User: The target is a hemerythrin HHE cation binding domain-containing protein.

Target sequence: MDAITLLKNDHDAVEKLLEELAQSTPRAVKKRTELLEKIRVELKAHTTIEEEIFYPAFKASGNQSDDDKMYFEALEEHRAAGDLVLPDLLATPVGNEKFSGRAKVLKELVTHHADEEEKEMFPRAKKLLDKATLASLGEKMAMRKAELVKQLKSDRG

The starting design is a helical minibinder: NRRELRRLLRRIIRLLRQLIERSSGRERRFFRRWLRRARRRRRRSRRRPGESEEYYLEAYVYYAGVLLYLFRAALEAARARRNQ

Predicted complex (target, then binder):
């Protein structure tokens, strides 16, 4: 599986979880708790393999100012979702009135980020990186993702 | 509240205009898309919201704050890049 297909699959998985979370009611405490844990693991693993493996390869292959801007914009979007909103959501009791809104905000940020990557960065990456390179990155990212998922589940217990 | 949301959206719109002025190509199109979204949200905030929009008003204020952070960071990066 090449890097871009892997990342698109990650986007679909996390967006599905976020949609389920956004549609849940405050009374669904067990469901919200389970969804939030899955989202934490999926989102952290996804952003980490992008930052460690995919984004550096994209930046290194880039030859236009827009390539660098895509790289830096993607990193800031990761910070907003992963360092600002996700921690706020994790710290919010699932029955609290603020939880529903923060879940929607996380969904909006992640959906926007994924959409921009799929419409702009990924097509550009296919022009900059050949099929063999994308396949090699995909193998590295899949192995790294498996390690991260195991670690993240173990860290939470 | 809606008043706070409108204040934040005005600030976001100003930042986006500055970013558009300092950008070109793909980056400019990106900021123009966000400008259209911010203007649309601002127009909606002038109307009486439906019940679900009122329920999520605090979340919209929170989100606008996050977007403000993002666009300020982008502007600072654009200014720093000018020196390189």
């Amino acid at each position: 599986m090449d890097a871009i297909t892997l990342l698109k699959n990650d986007h679909d998985a996390v967006e599905k979880l976020l949609e389920e979370l956004a549609q849940s009611t405050p009374r669904a405490v067990k469901k919200r708790t389970e969804l939030l844990e899955k989202i934490r693991v999926e989102l952290k693993a996804h952003t980490t393999i992008e930052e460690e493996i995919f984004y550096p390869a994209f930046k290194a292959s880039g030859n236009q100012s827009d390539d660098d801007k895509m790289y830096f914009e993607a990193l800031e979007e990761h910070r907003a979702a992963g360092d600002l909103v996700l921690p706020d959501l994790l710290a919010t009791p699932v029955g609290n009135e603020k939880f529903s809104g923060r879940a929607k905000v996380l969904k909006e940020l992640v959906t926007h980020h994924a959409d921009e990557e799929e419409k702009e960065m990924f097509p550009r990456a296919k022009k900059l990186l050949d099929k063999a390179t994308l396949a090699s990155l995909g193998e590295k990212m899949a192995m790294r993702k498996a390690e991260l998922v195991k670690q993240l589940k173990s860290d939470r217990g | 509240n809606r008043r706070e949301l409108r204040r934040l959206l005005r600030r976001i719109i100003r930042l986006l205009r500055q970013l558009i002025e300092r950008s070109s190509g793909r980056e400019r199109r990106f900021f123009r898309r966000w400008l259209r979204r911010a203007r649309r949200r601002r127009r909606r905030s002038r109307r009486r919201p439906g019940e679900s929009e009122e329920y999520y008003l605090e979340a919209y204020v929170y989100y606008a704050g996050v977007l403000l952070y993002l666009f300020r960071a982008a502007l600072e990066a654009a200014r720093a890049r000018r020196n390189q």

Where is the site?

Reply: It is a largely helical surface between target D66 and E120, mixing charged side chains with nonpolar ones such as L84, V85 and V105. All structures and outcomes here are computed: plausible predictions, but unverified by measurement.

User: The starting design has no reliable pose, so its residues have no assignable contacts. What happens to predicted affinity when the binder takes W to Q at position 34, A to G at 59 and Y to M at 62?

Reply: Predicted affinity falls, and the start remains the current lead. The mutant has no reliable pose either, so contacts cannot explain this.

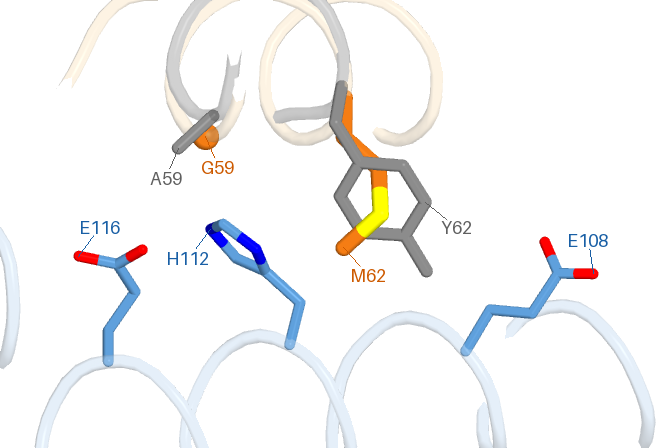
Y to M at 62 and A to G at 59, overlaid near target E108, H112 and E116, with old side chains gray, new ones orange and target residues blue. The close-ups each come from a single predicted structure, whose polar contacts are dashed; a bond that most other predictions lack is treated as absent in the text.

User: Hypothetically, would E to K at 27, Y to W at 55 and V to W at 66 make binding worse or better?

Reply: Worse, in the prediction, so they are dropped. The binder's placement stays uncertain, and the charge reversal cannot be separated from the added bulk.

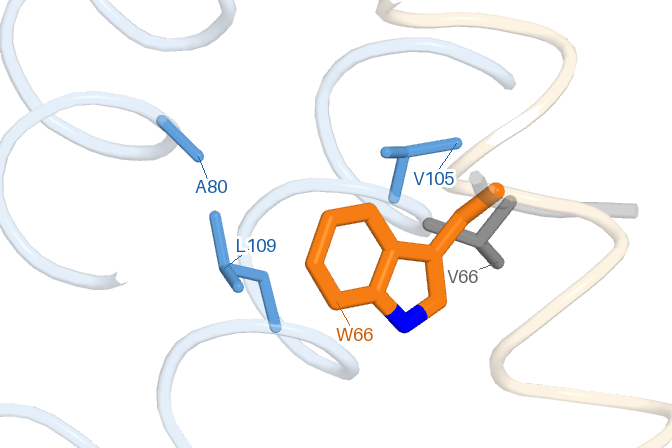
V to W at 66, overlaid near target A80, V105 and L109.

User: Which direction does modelled binding move with R to E at 26 alone?

Reply: Downward, and the arginine stays. No dependable pose emerges, though a negative charge might suit this acid-rich site poorly.

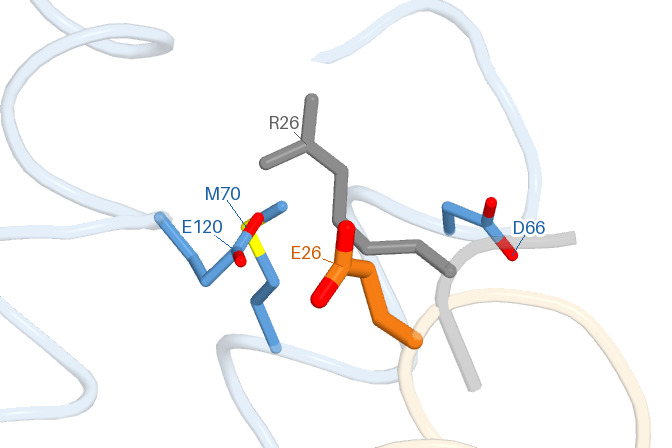
R to E at 26, with target D66, M70 and E120.

User: Say whether R to A at 26, E to N at 27 and Y to N at 63 hurt or help.

Reply: They hurt predicted binding and are set aside. All shorten side chains, but with docking unresolved, the cause is unknown.

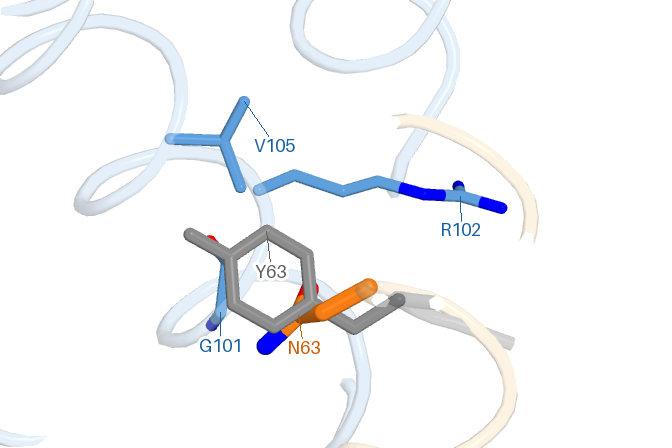
Y to N at 63, overlaid near target G101, R102 and V105.

User: Indicate whether F to Y at 30 with Y to L at 63 raises, lowers or preserves binding.

Reply: The pair lowers computed binding and is not kept. There are no trustworthy contacts to implicate either mutation.

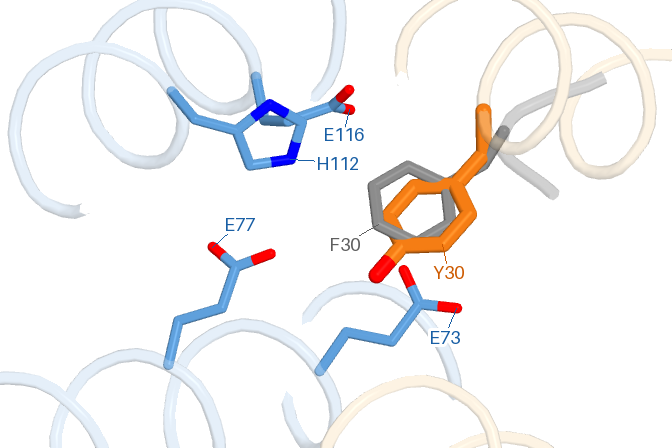
F to Y at 30, with target E73, E77, H112 and E116.

User: Is Y to Q at 55 with A to I at 73 expected to increase affinity?

Reply: No, a decrease is expected, so the start still leads. The pose remains unsettled and offers no explanation.

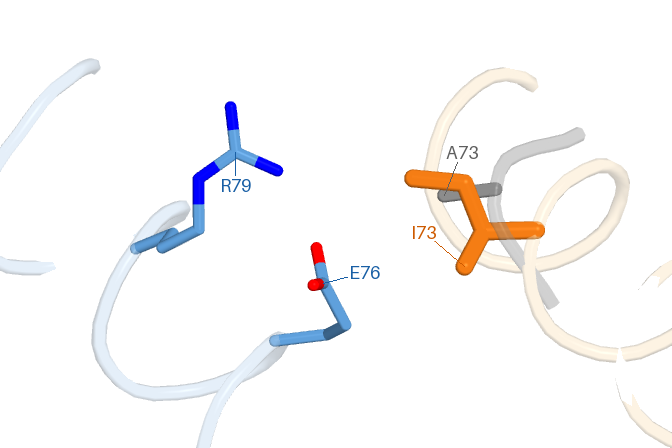
A to I at 73, with target E76 and R79.

User: What happens to affinity with just V to L at 66?

Reply: It is predicted to fall, and valine stays. Leucine is larger and branches farther from the backbone, but no credible pose shows whether that matters.

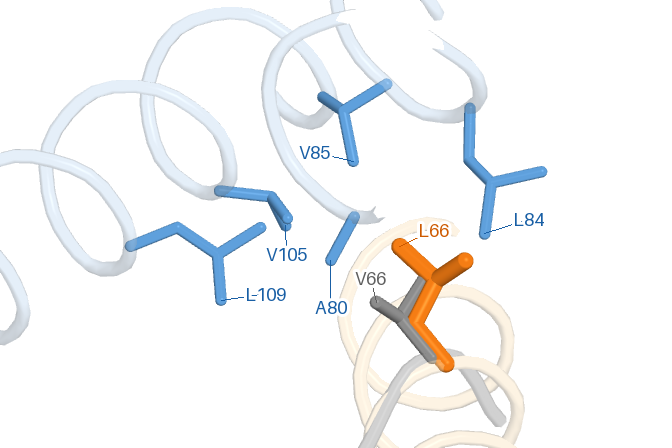
V to L at 66, with target A80, L84, V85, V105 and L109.

User: Would A to R at 77, another position without known contacts, make the binder worse or better?

Reply: Better, by prediction, and this mutant becomes the current lead. A reliable pose appears, with binder R77 lying against target F72 and forming a salt bridge with E76. Arginine probably helps fix the binder in place by offering both a long stem for packing and a positive tip.

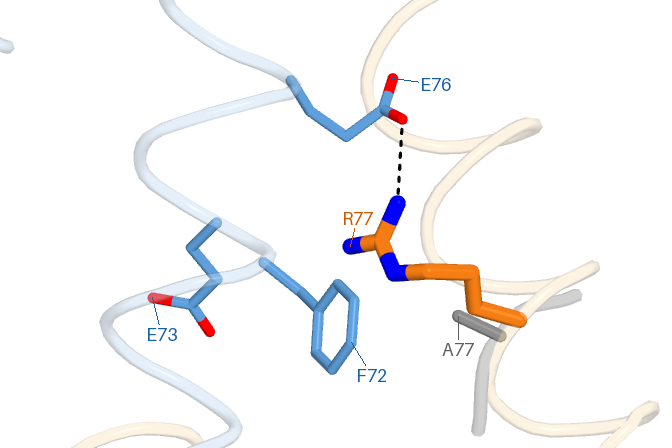
A to R at 77, with target F72, E73 and E76.

User: Binder R26 now touches target M70 and forms a salt bridge with E120. Binder E58 sits near the like-charged target E97, and binder L70 rests on target E76. Which way does binding move with R to Q at 26, E to K at 58 and L to M at 70?

Reply: Downward in the model, so the current lead stands. The pose becomes unreliable again. Losing the salt bridge at 26 may contribute, consistent with the other replacements there, but this mutant does not isolate it.

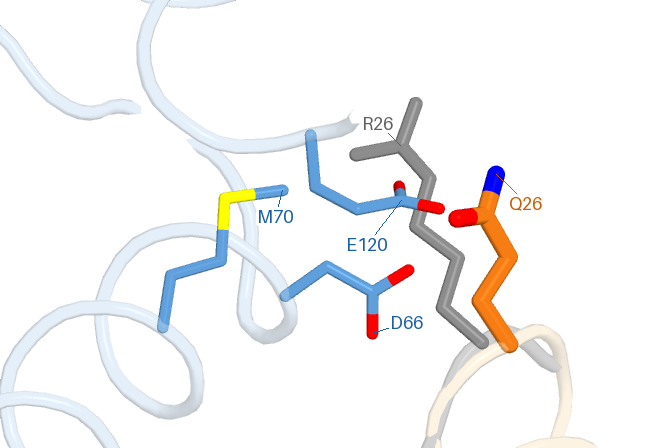
R to Q at 26, overlaid on the earlier pose with target D66, M70 and E120.

User: Binder F30 lies against target H112 and E116, while binder Y56 only grazes target K104. Do F to Y at 30 and Y to F at 56 hurt or help?

Reply: They help predicted binding greatly, and both carry forward. Y30 contacts target E73 and E116 and hydrogen bonds to E77, while F56 settles on target G101. Binder R26 trades its salt bridge with target E120 for ones with D66 and E73, and binder Y69 gains a hydrogen bond to target E76.

A hydroxyl plausibly suits the acidic patch, while a bare ring suits the backbone exposed by glycine. Neither mutation earns sole credit, and Y30 also appeared in a losing mutant, with a different partner and without R77.

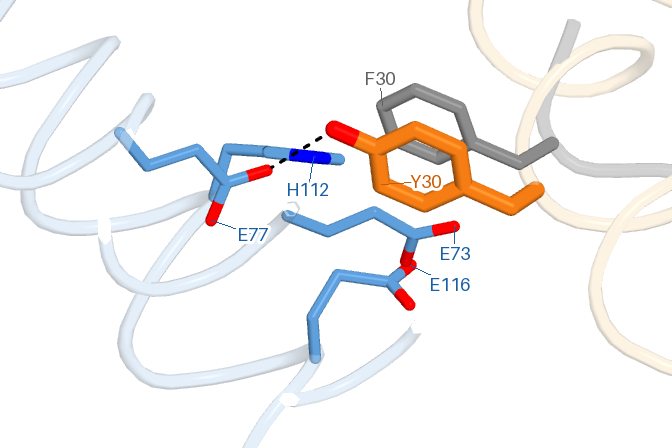
F to Y at 30, with target E73, E77, H112 and E116.

User: Binder R2, S52 and R82 make no lasting target contact. Do R to Q at 2, S to E at 52 and R to N at 82 raise, lower or preserve binding?

Reply: They raise predicted binding and join the current lead. The new residues make no lasting contact either, leaving the gain unexplained by the interface. Reducing the binder's large positive charge might play a part.

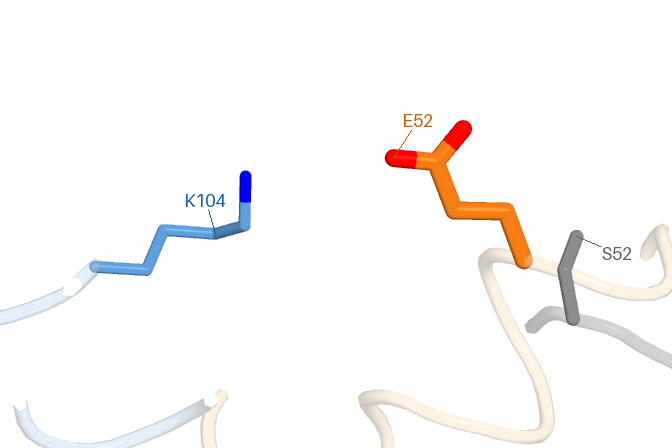
S to E at 52, with target K104.

User: Binder W34 touches target H112, binder E58 touches target K98, and binder V66 touches target V85 and L109. Are W to V at 34, E to Y at 58 and V to F at 66 expected to increase affinity?

Reply: No, a large decrease is expected, and none is kept. The model can no longer place the binder with confidence. Removing the ring beside target H112 or crowding the nonpolar patch could be responsible, as could losing the acid at 58.

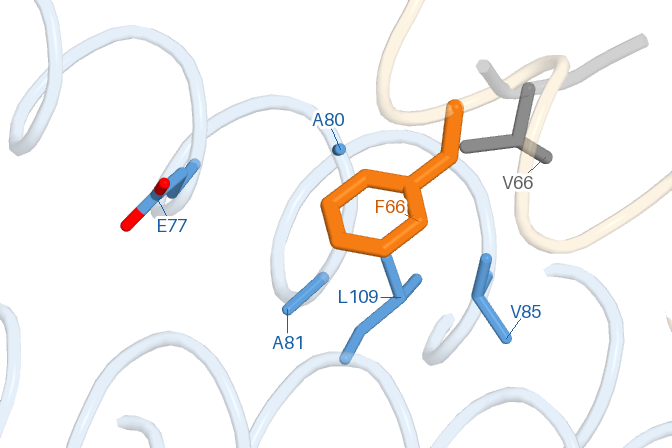
V to F at 66, overlaid on the earlier pose with target E77, A80, A81, V85 and L109.

User: Neither G65 nor A74 of the binder stays in touch with the target. What happens to affinity with G to R at 65 and A to L at 74?

Reply: Predicted affinity rises, giving a new current lead. L74 reaches target E73 and E76, probably covering their nonpolar stems. R65 makes no steady contact, though replacing glycine may stabilize the helix, so either could contribute.

The gain comes despite binder F56 leaving target K104, binder V66 leaving target L109, and binder R77 nearing the like-charged target R79.

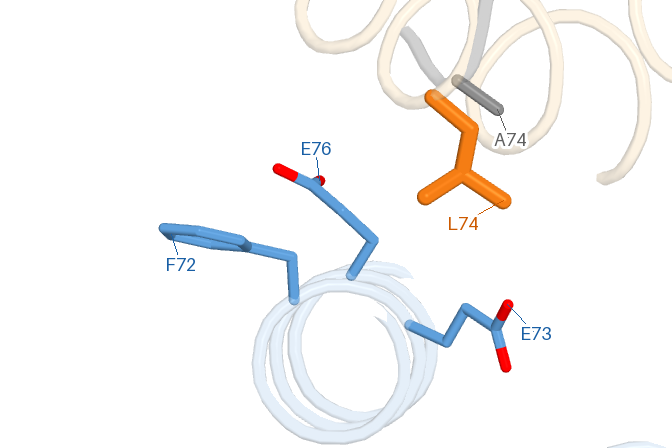
A to L at 74, with target F72, E73 and E76.

User: Binder F56 covers target S100 and G101. Binder Y62 packs against target V85, D88, R102 and V105, hydrogen bonding to D88. Binder R77 still holds target F72 and E76, near R79. Would F to V at 56, Y to K at 62 and R to S at 77 be worse or better?

Reply: Worse, the model predicts, so the current lead stays. V56 and S77 lose touch with the target. K62 forms a salt bridge with target D88, but gives up the ring's packing and sits near the positive R102. Binder Y63 and Y69 also lose contact with target E108 and L84, respectively.

New salt bridges, including binder R33 with target E120 and binder E58 with target R102, apparently cannot replace the lost contacts.

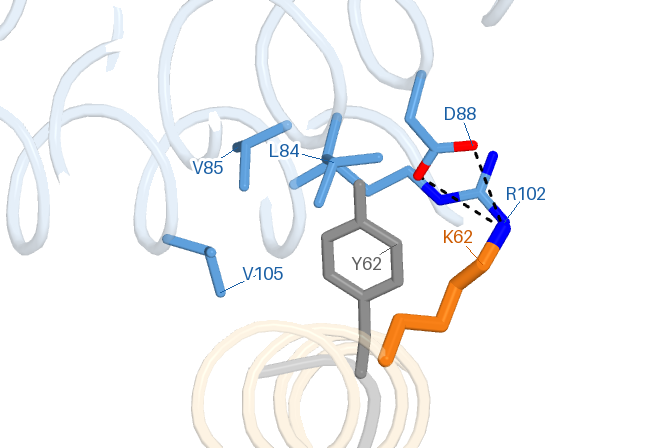
Y to K at 62, with target L84, V85, D88, R102 and V105.

User: Binder L57 has no steady contact, binder V66 touches target V85, and binder Y69 touches target L84. Which direction does binding move with L to M at 57, V to I at 66 and Y to I at 69?

Reply: Upward in the prediction, and all are kept. I66 spans target L84 and V85, I69 keeps L84, and M57 stays off the interface. Binder F56 regains target K104, and binder E58 forms a salt bridge with target R102.

Isoleucine may fit at 66 because it extends valine while keeping its branch near the backbone, unlike leucine, phenylalanine or tryptophan. That is tentative, since the backgrounds and accompanying mutations differ.

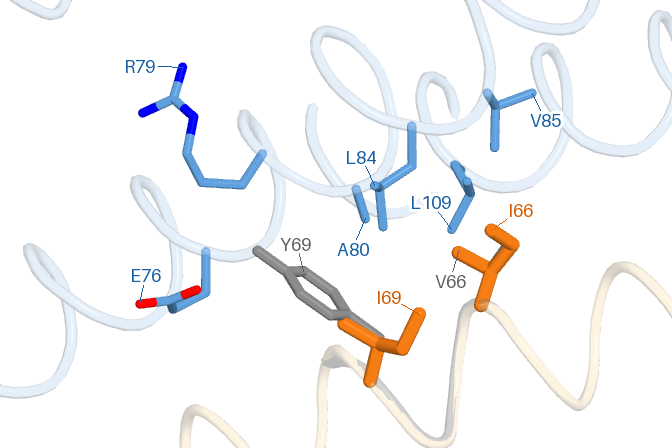
V to I at 66 and Y to I at 69, with target E76, R79, A80, L84, V85 and L109.

User: Which design is best overall, and what does this target want?

Reply: That last mutant is best, with a confident modelled interface and far better predicted binding than the start.

Final sequence: NQRELRRLLRRIIRLLRQLIERSSGRERRYFRRWLRRARRRRRRSRRRPGEEEEYFMEAYVYYARILLILFRALLERARARNNQ

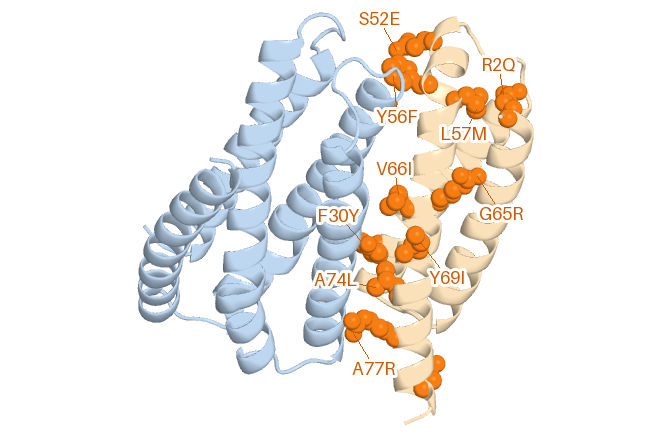
The whole final complex, with the target pale blue, the binder pale orange and side chains that differ from the start as orange spheres.

The predictions favor a binder whose second and third helices meet the target's acids with arginines: binder R77 pairs with target E76, R26 with D66 and E73, R33 with E116, and R37 with E108. Only R77 is supported by a gain from a lone mutation. In return, binder E27 and E58 pair with target K69 and R102.

They also favor aromatic rings, with binder F56 over target G101 and W34 on target H112. Binder Y30 and Y62 combine packing with hydrogen bonds to target E77 and D88, while binder Y63 covers target V105 and L109. Medium-sized aliphatic residues complete the interface: binder I66 and I69 at the target's L84 and V85 patch, and binder L70 and L74 against target E76.

The predictions argue against an acid at binder position 26. More tentatively, as these mutations came in groups, they disfavor large rings at 66, shortening the arginines at 26 and 77, and giving up the aromatics at 34, 56, 62 and 63.